# Shaping a minibinder against a Mop domain-containing protein

The target, a Mop domain-containing protein from Bacteroidota: MNSIQGKISSIETSGSLSLVGIETGAIHLTSIVIDTPDSLPLLKIGNEVQAIFKETEVAIGLEEKQKISLQNQLPGTVKRIEVSELLTKVVIQIETNEISSIITTKALQTLGLVEGMSVTALIKTNEIMISE

The starting binder, 93 residues long: SKLAEVKRKLKALREKGPQLGDGVAEQVEKKFDEYVEKVEANPEDEKAIRKFKSFLKRAIPALDYILEHIKAGKYDLAEFFARLFLKRIELQQ

Predicted starting complex, target first:
């Protein structure tokens, strides 16, 4: 389970949905949640929150910025690679945060990932949870 | 009670659930029941009970939103919202 602490920078609400922007350093995260500021007081601009997402929901791209619908594009550096037969865990340094991505070992080989390589972590907005 | 209201809405969701695909309504109900059991097993944990009561208040409008979309025949959106709600329950555990 990955976690990045940041401050809520924007909230857009429609019905029971909120699109929440979270900022820390140069990192900008976007989460879509089925909560509103009325139902969840945590959703307030300036509040400190944890952005939480599973390692299996992190994709890896080699370009700094991709023209794809994945809103969360976090540039970083490969810090460590833990290879097994079918699955590989890639630890990525993003400013002061570490996150992990679980990909297939074939995807590791196809991308040619090595320690020290510049990569971009990619996460869908619906895979990011917000917690205190 | 808010608990009874949430249980009624989850039952309604499960009854309409075959239209949402691969058992998501069943998963939501099961994960909620697990949360209830965890809270009930620890009656001295006042913090957990307060979090659960707060969760119940949030659950009602979220479940209404899901059921509204099912009623309108918007099954892919209703499933998407149900999966957001499922993540909400999992975060509480």
């Amino acid at each position: 389970m990955n976690s990045i602490q940041g401050k809520i920078s924007s909230i857009e609400t429609s019905g029971s949905l909120s699109l929440v922007g979270i900022e820390t350093g140069a990192i900008h995260l976007t989460s879509i949640v089925i909560d509103t500021p009325d139902s969840l007081p945590l959703l307030k601009i300036g509040n400190e929150v944890q952005a939480i997402f599973k390692e299996t929901e992190v994709a890896i791209g080699l370009e700094e910025k991709q023209k794809i619908s994945l809103q969360n594009q976090l540039p970083g550096t490969v810090k460590r690679i833990e290879v097994s037969e079918l699955l590989t865990k890639v630890v990525i340094q993003i400013e002061t945060n570490e996150i992990s991505s679980i990909i297939t070992t074939k995807a590791l080989q196809t991308l040619g990932l090595v320690e020290g390589m510049s990569v971009t972590a990619l996460i869908k907005t619906n895979e990011i949870m917000i917690s205190e | 009670s808010k608990l009874a209201e949430v249980k009624r809405k989850l039952k309604a969701l499960r009854e309409k659930g075959p239209q949402l695909g691969d058992g998501v309504a069943e998963q939501v109900e099961k994960k909620f029941d697990e949360y209830v059991e965890k809270v009930e097993a620890n009656p001295e944990d006042e913090k957990a009970i307060r979090k659960f009561k707060s969760f119940l208040k949030r659950a009602i409008p979220a479940l209404d939103y899901i059921l509204e979309h099912i009623k309108a025949g918007k099954y892919d959106l209703a499933e998407f919202f149900a999966r957001l709600f499922l993540k909400r329950i999992e975060l509480q555990q």

The site combines hydrophobic target residues (L17, I34, L40, M129) with polar ones (S16, N126) and the acidic D35 and E127. The binder meets it with R58, P61, A62 and Y65 on helix 3, and F80, F81, L84, K87, R88 and L91 on helix 4.

Every structure and outcome here is computed, with nothing measured in a laboratory.

## 1. What does F81L do on helix 4?

With F81L, the modelled interface improves. Leucine keeps the ring's contacts with target L17 and I34, and binder R88 now reaches I34, although Y65 and L91 each lose a contact. A smaller aliphatic side chain may fit this greasy patch more comfortably. The mutation is carried forward.

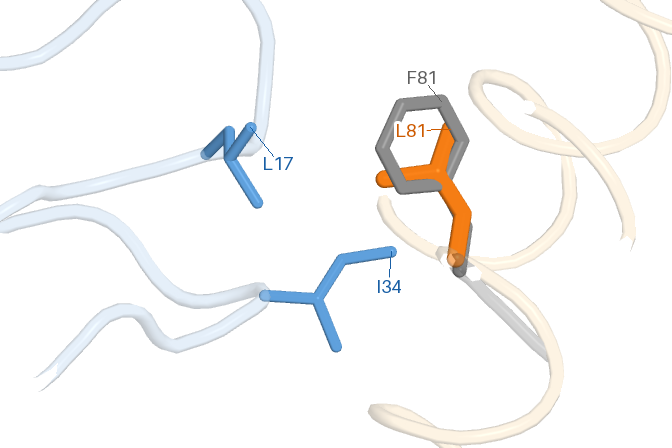
F81L beside target L17 and I34, with the old side chain gray, the new one orange and target residues blue. Each close-up shows one of several predicted models, with close polar atoms joined by dashes; the discussion ignores those that don't recur across predictions.

## 2. How does P61Y+L81V+K87W fare?

It is far inferior by the score and is dropped. No reliable binding arrangement emerges. The replaced residues supplied a backbone hydrogen bond to target S16, packing against L17 and I34, and a salt bridge to E127, so no single mutation can be blamed.

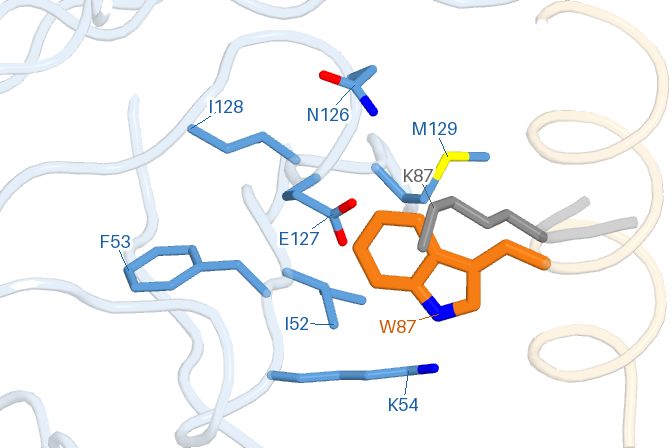
K87W among target residues including N126, E127 and M129.

## 3. What follows from Y65F+I66F+L91M?

This variant underperforms in silico and is set aside. Binder F65 adds target L17 and M91 adds S131, while F66 only grazes the I34 that isoleucine rested against. Extra contacts need not mean a better design.

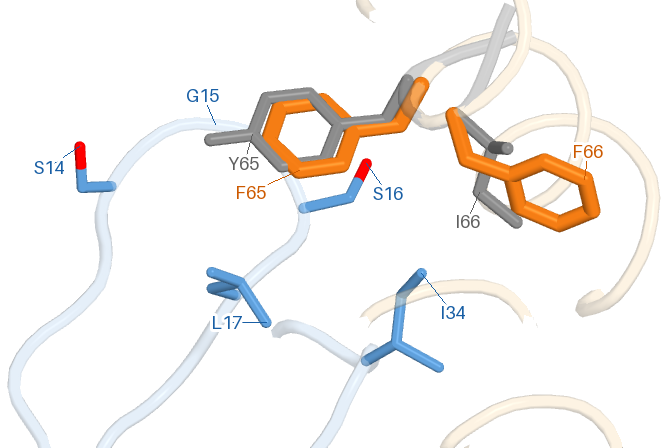
Y65F and I66F near target G15, S16, L17 and I34.

## 4. What happens with Y65W?

Y65W is predicted to diminish binding sharply and is not kept. Tryptophan lies against target G15 and S16 just as tyrosine does, so the contacts leave the loss unexplained. The larger ring may sit awkwardly on this loop.

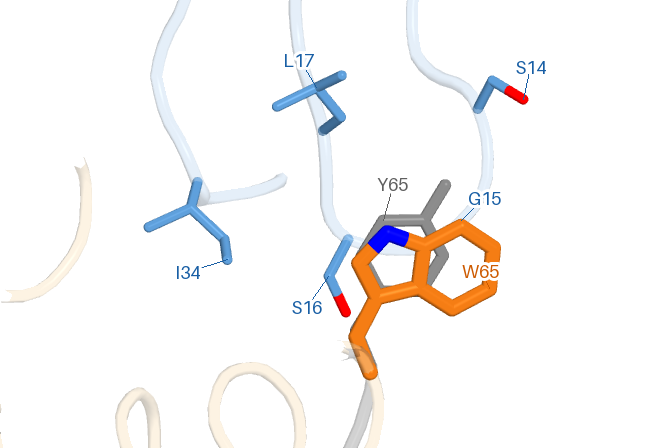
Y65W beside target G15, S16 and L17.

## 5. Where does K57R+R88N+Q92S lead?

The modelled interface improves greatly, and this becomes the best design so far. Binder R57 reaches target S39, whereas lysine had no lasting partner. N88 gives up arginine's salt bridge to target D35 and its packing on I34, but keeps the hydrogen bond to the I34 backbone and touches V33. Position 92 stays uninvolved.

Binder Y65, L84 and F85 gain hydrophobic contacts as I66 loses one. The shorter asparagine may let helix 4 settle better, but the credit belongs to the set.

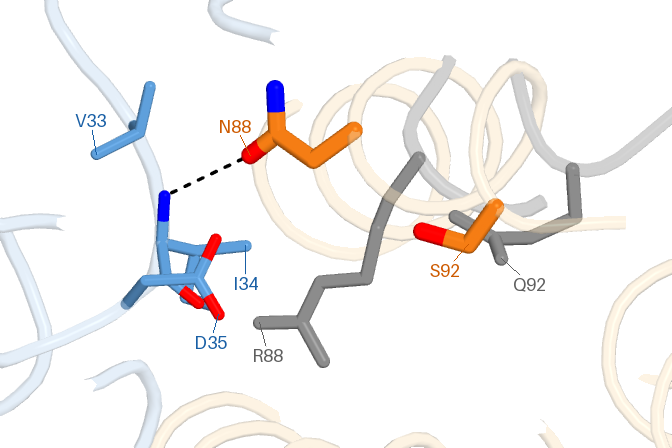
R88N and Q92S with target V33, I34 and D35.

## 6. What is the effect of A62V?

A62V is inferior by the score, so alanine stays. Valine still meets target I34, but binder P61 loses its backbone hydrogen bond to S16 and R58 shifts from target L40 to S39. The added bulk probably nudges helix 3 out of place.

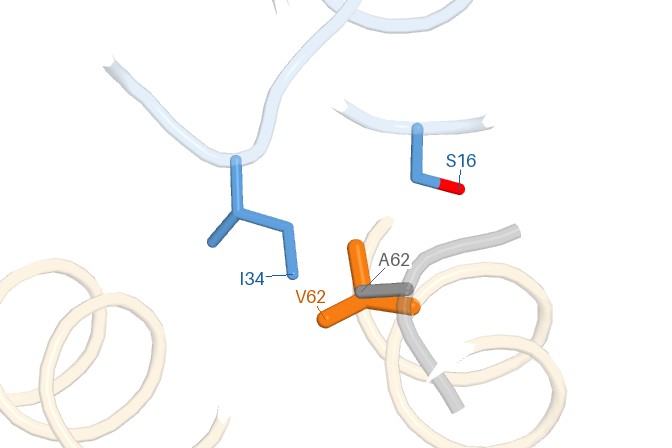
A62V next to target S16 and I34.

## 7. How does R58K+Y65F+N88Q compare?

The modelled interface deteriorates badly, and the variant is discarded. Binder K58 keeps the salt bridge to target D35 but trades L40 for S39. F65 loses target L17 and I34, and Q88 leaves V33 while adding a hydrogen bond to D35. These conservative swaps together forfeit hydrophobic packing, which may explain the loss.

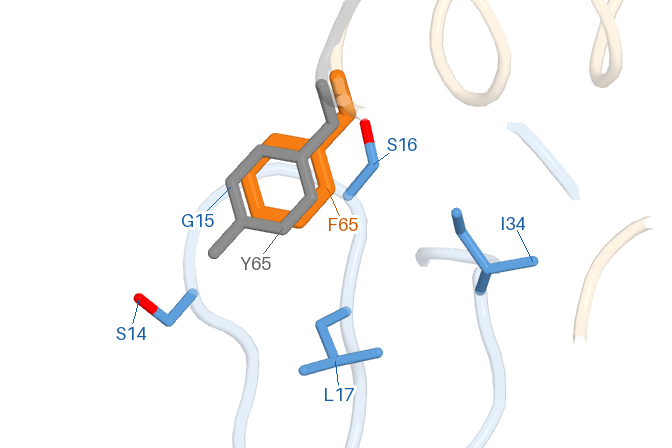
Y65F with target G15, S16, L17 and I34.

## 8. What comes of A62T+F80P+K87F?

It underperforms heavily in silico and goes no further. The original residues meet target I34, N126, E127 and M129, but the variant cannot be placed with confidence. Proline may disrupt helix 4 and phenylalanine cannot form a salt bridge, though neither effect is isolated.

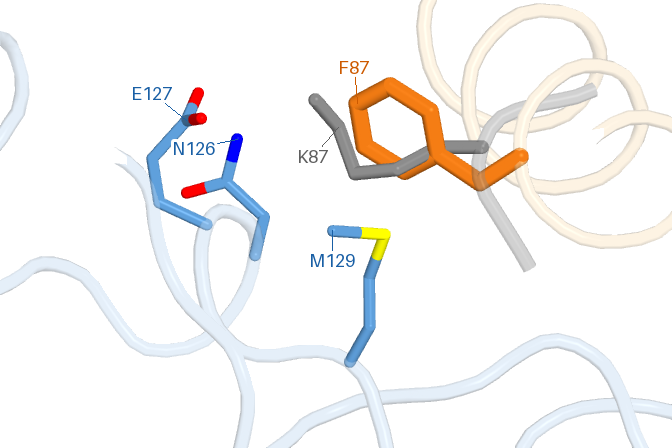
K87F near target N126, E127 and M129.

## 9. What does L84F change?

L84F is predicted to diminish binding severely, and leucine is retained. Leucine nestles among target V33, I34 and N126, whereas phenylalanine leaves the binder's placement uncertain. A rigid ring is probably too large for this central spot.

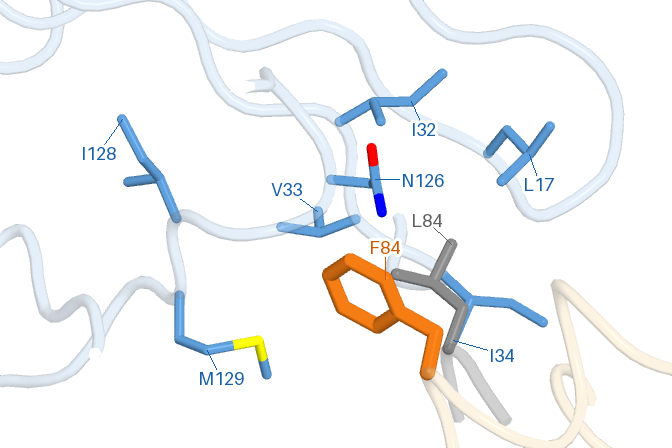
L84F among target residues including V33, I34 and N126.

## 10. How does I66Y perform?

I66Y is far inferior by the score and is rejected. Isoleucine only brushes target I34, and tyrosine finds no lasting partner, which hardly explains so large a loss. An aromatic ring here, also present in variant 3, may disturb the binder's own packing.

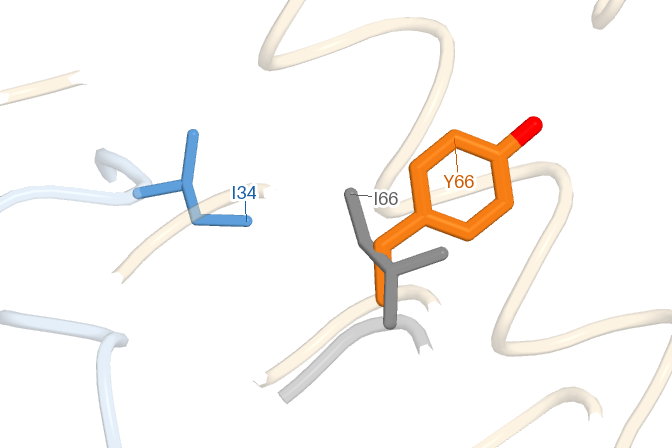
I66Y near target I34.

## 11. What results from F85W?

With F85W the modelled interface deteriorates, so phenylalanine remains. Both rings touch target I34, while binder R57 loses S39. Tryptophan seems to add bulk without finding a new partner.

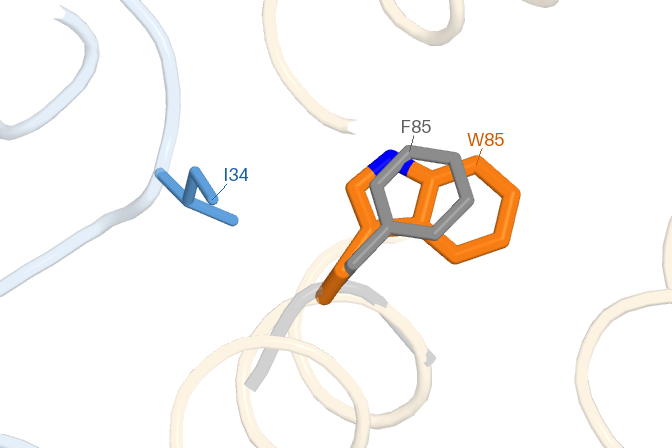
F85W beside target I34.

## 12. Where does A62E+F85V+L91N land?

It underperforms by a wide margin in silico and is abandoned. No trustworthy complex is predicted. Binder A62 and F85 previously lay against target I34, and L91 against I52 and M129. Adding charge and polarity at these hydrophobic contacts while shrinking position 85 plausibly undermines them, though the individual effects are unknown.

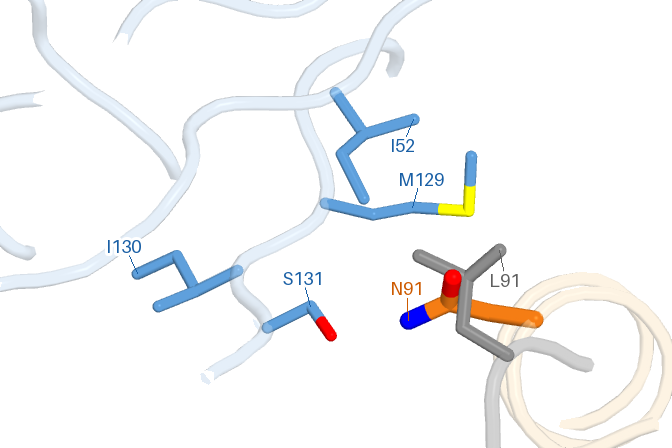
L91N near target I52, M129, I130 and S131.

## 13. What does R57K+Y65W+F80Y bring?

The combination is predicted to diminish binding and is not adopted. Binder K57 loses target S39, W65 gives up L17 and I34, and Y80 keeps N126. Binder N88 switches its hydrogen bond from the target's I34 backbone to D35. Tryptophan is a suspect given variant 4, but it does not act alone here.

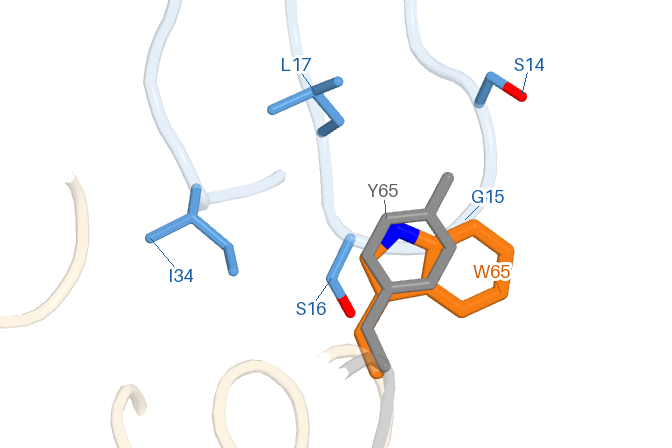
Y65W against target G15, S16 and L17.

## 14. What difference does K87N make?

K87N is about level by the score, so lysine stays. Asparagine loses the salt bridge to target E127 and only skims N126, E127 and M129, while binder L84 gains target I32. Either the bridge contributes little or the new packing compensates.

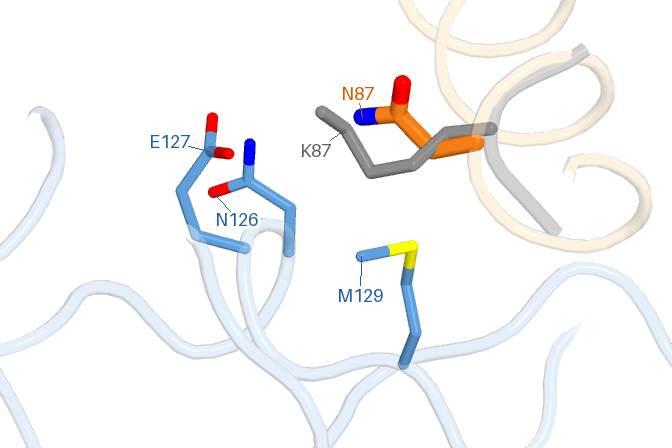
K87N beside target N126, E127 and M129.

## 15. How does F80I turn out?

F80I underperforms in silico and is left behind. Isoleucine no longer holds target N126, and binder L84 and N88 lose V33, despite some gains elsewhere. An aromatic ring seems to supply the reach needed here, since tyrosine also keeps the N126 contact.

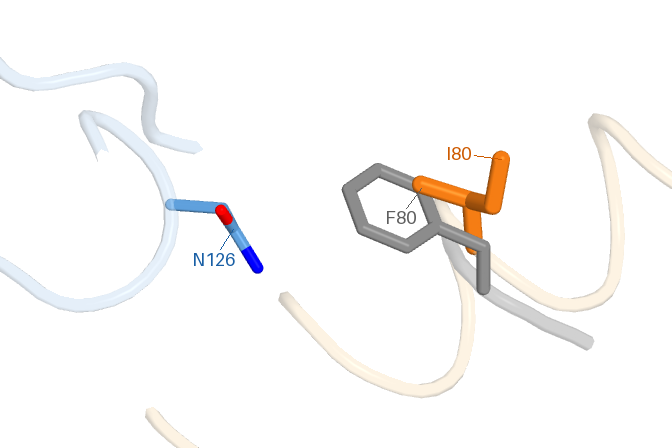
F80I near target N126.

## 16. What happens with E90K?

E90K is predicted to boost binding and joins the best design so far. Glutamate only grazes target M129, and lysine has no persistent partner. Binder I66, N88 and L91 gain contacts while R57, L84 and F85 lose some, but similar shifts accompany F80I, so they do not explain the gain. Positive charge may better suit a site bearing target E127 and D35.

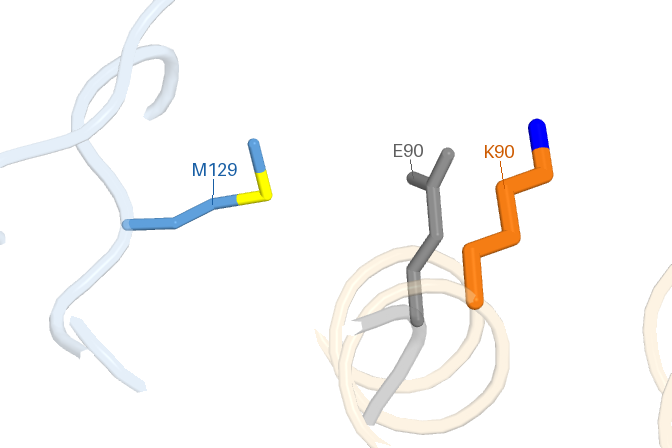
E90K near target M129.

## 17. What does E44Q do in a binder loop?

With E44Q the modelled interface is essentially unchanged, and glutamate is kept. Neither side chain engages the target, so removing this distant charge appears to matter little.

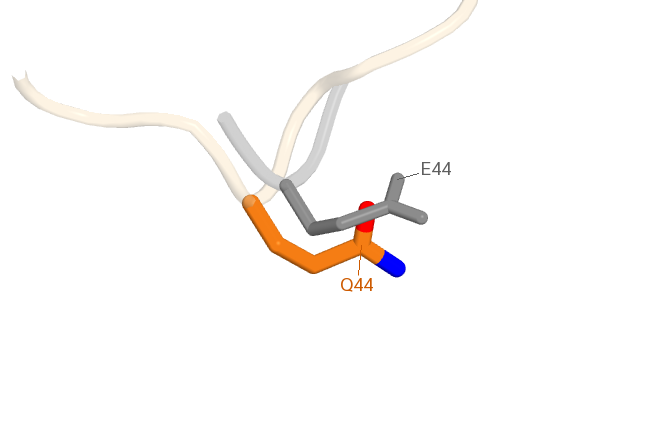
E44Q, with no target residue close enough to be drawn.

## 18. What is the effect of R58L?

R58L is far inferior by the score, so arginine stays. Arginine pairs with target D35 and leans on L40, and with leucine the binder has no dependable placement. Leucine is greasy but uncharged, which suggests that the salt bridge helps anchor helix 3.

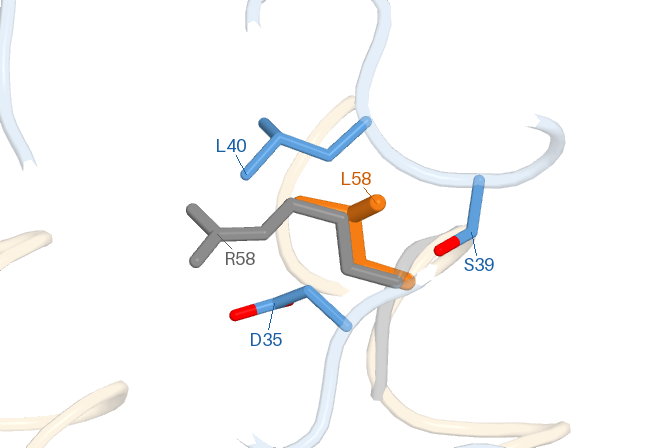
R58L with target D35, S39 and L40.

## The resulting design

The best design overall is variant 16, carrying K57R+F81L+R88N+E90K+Q92S. It greatly outperforms the starting binder in silico, and its interface is predicted with confidence.

Its sequence: SKLAEVKRKLKALREKGPQLGDGVAEQVEKKFDEYVEKVEANPEDEKAIRKFKSFLRRAIPALDYILEHIKAGKYDLAEFLARLFLKNIKLSQ

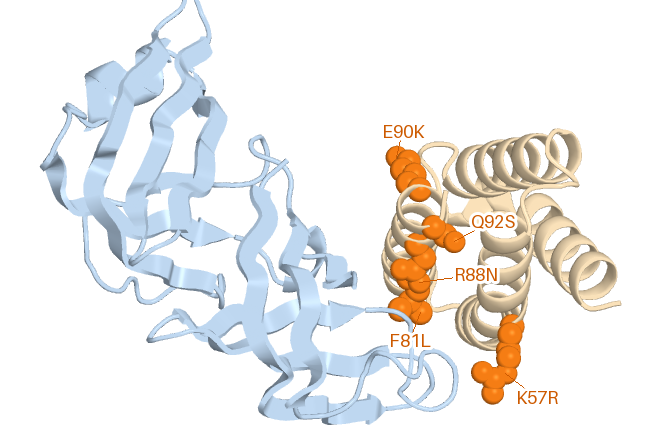
The final complex, with the target pale blue, the binder pale orange and side chains that differ from the start as orange spheres.

## What this target wants from a binder

The predictions favor a closely fitted hydrophobic center around target I34 and L17. On the binder, that means a small alanine at 62, isoleucine at 66, and leucines at 81 and 84. Tyrosine at 65 covers the target's G15 to L17 stretch, P61 hydrogen-bonds through the backbone to S16, and phenylalanine at 80 reaches N126.

Around that center, the models favor arginine at binder position 58, paired with target D35, and lysine over glutamate at 90. Binder N88 also hydrogen-bonds to D35, though its benefit is seen only together with R57 and S92. The salt bridge from binder K87 to target E127 appears dispensable.

The main thing to avoid is extra bulk: A62V, Y65W, I66Y, L84F and F85W are each predicted to weaken binding on their own. So are replacing the ring at binder position 80 with isoleucine and, much more severely, the arginine at 58 with leucine.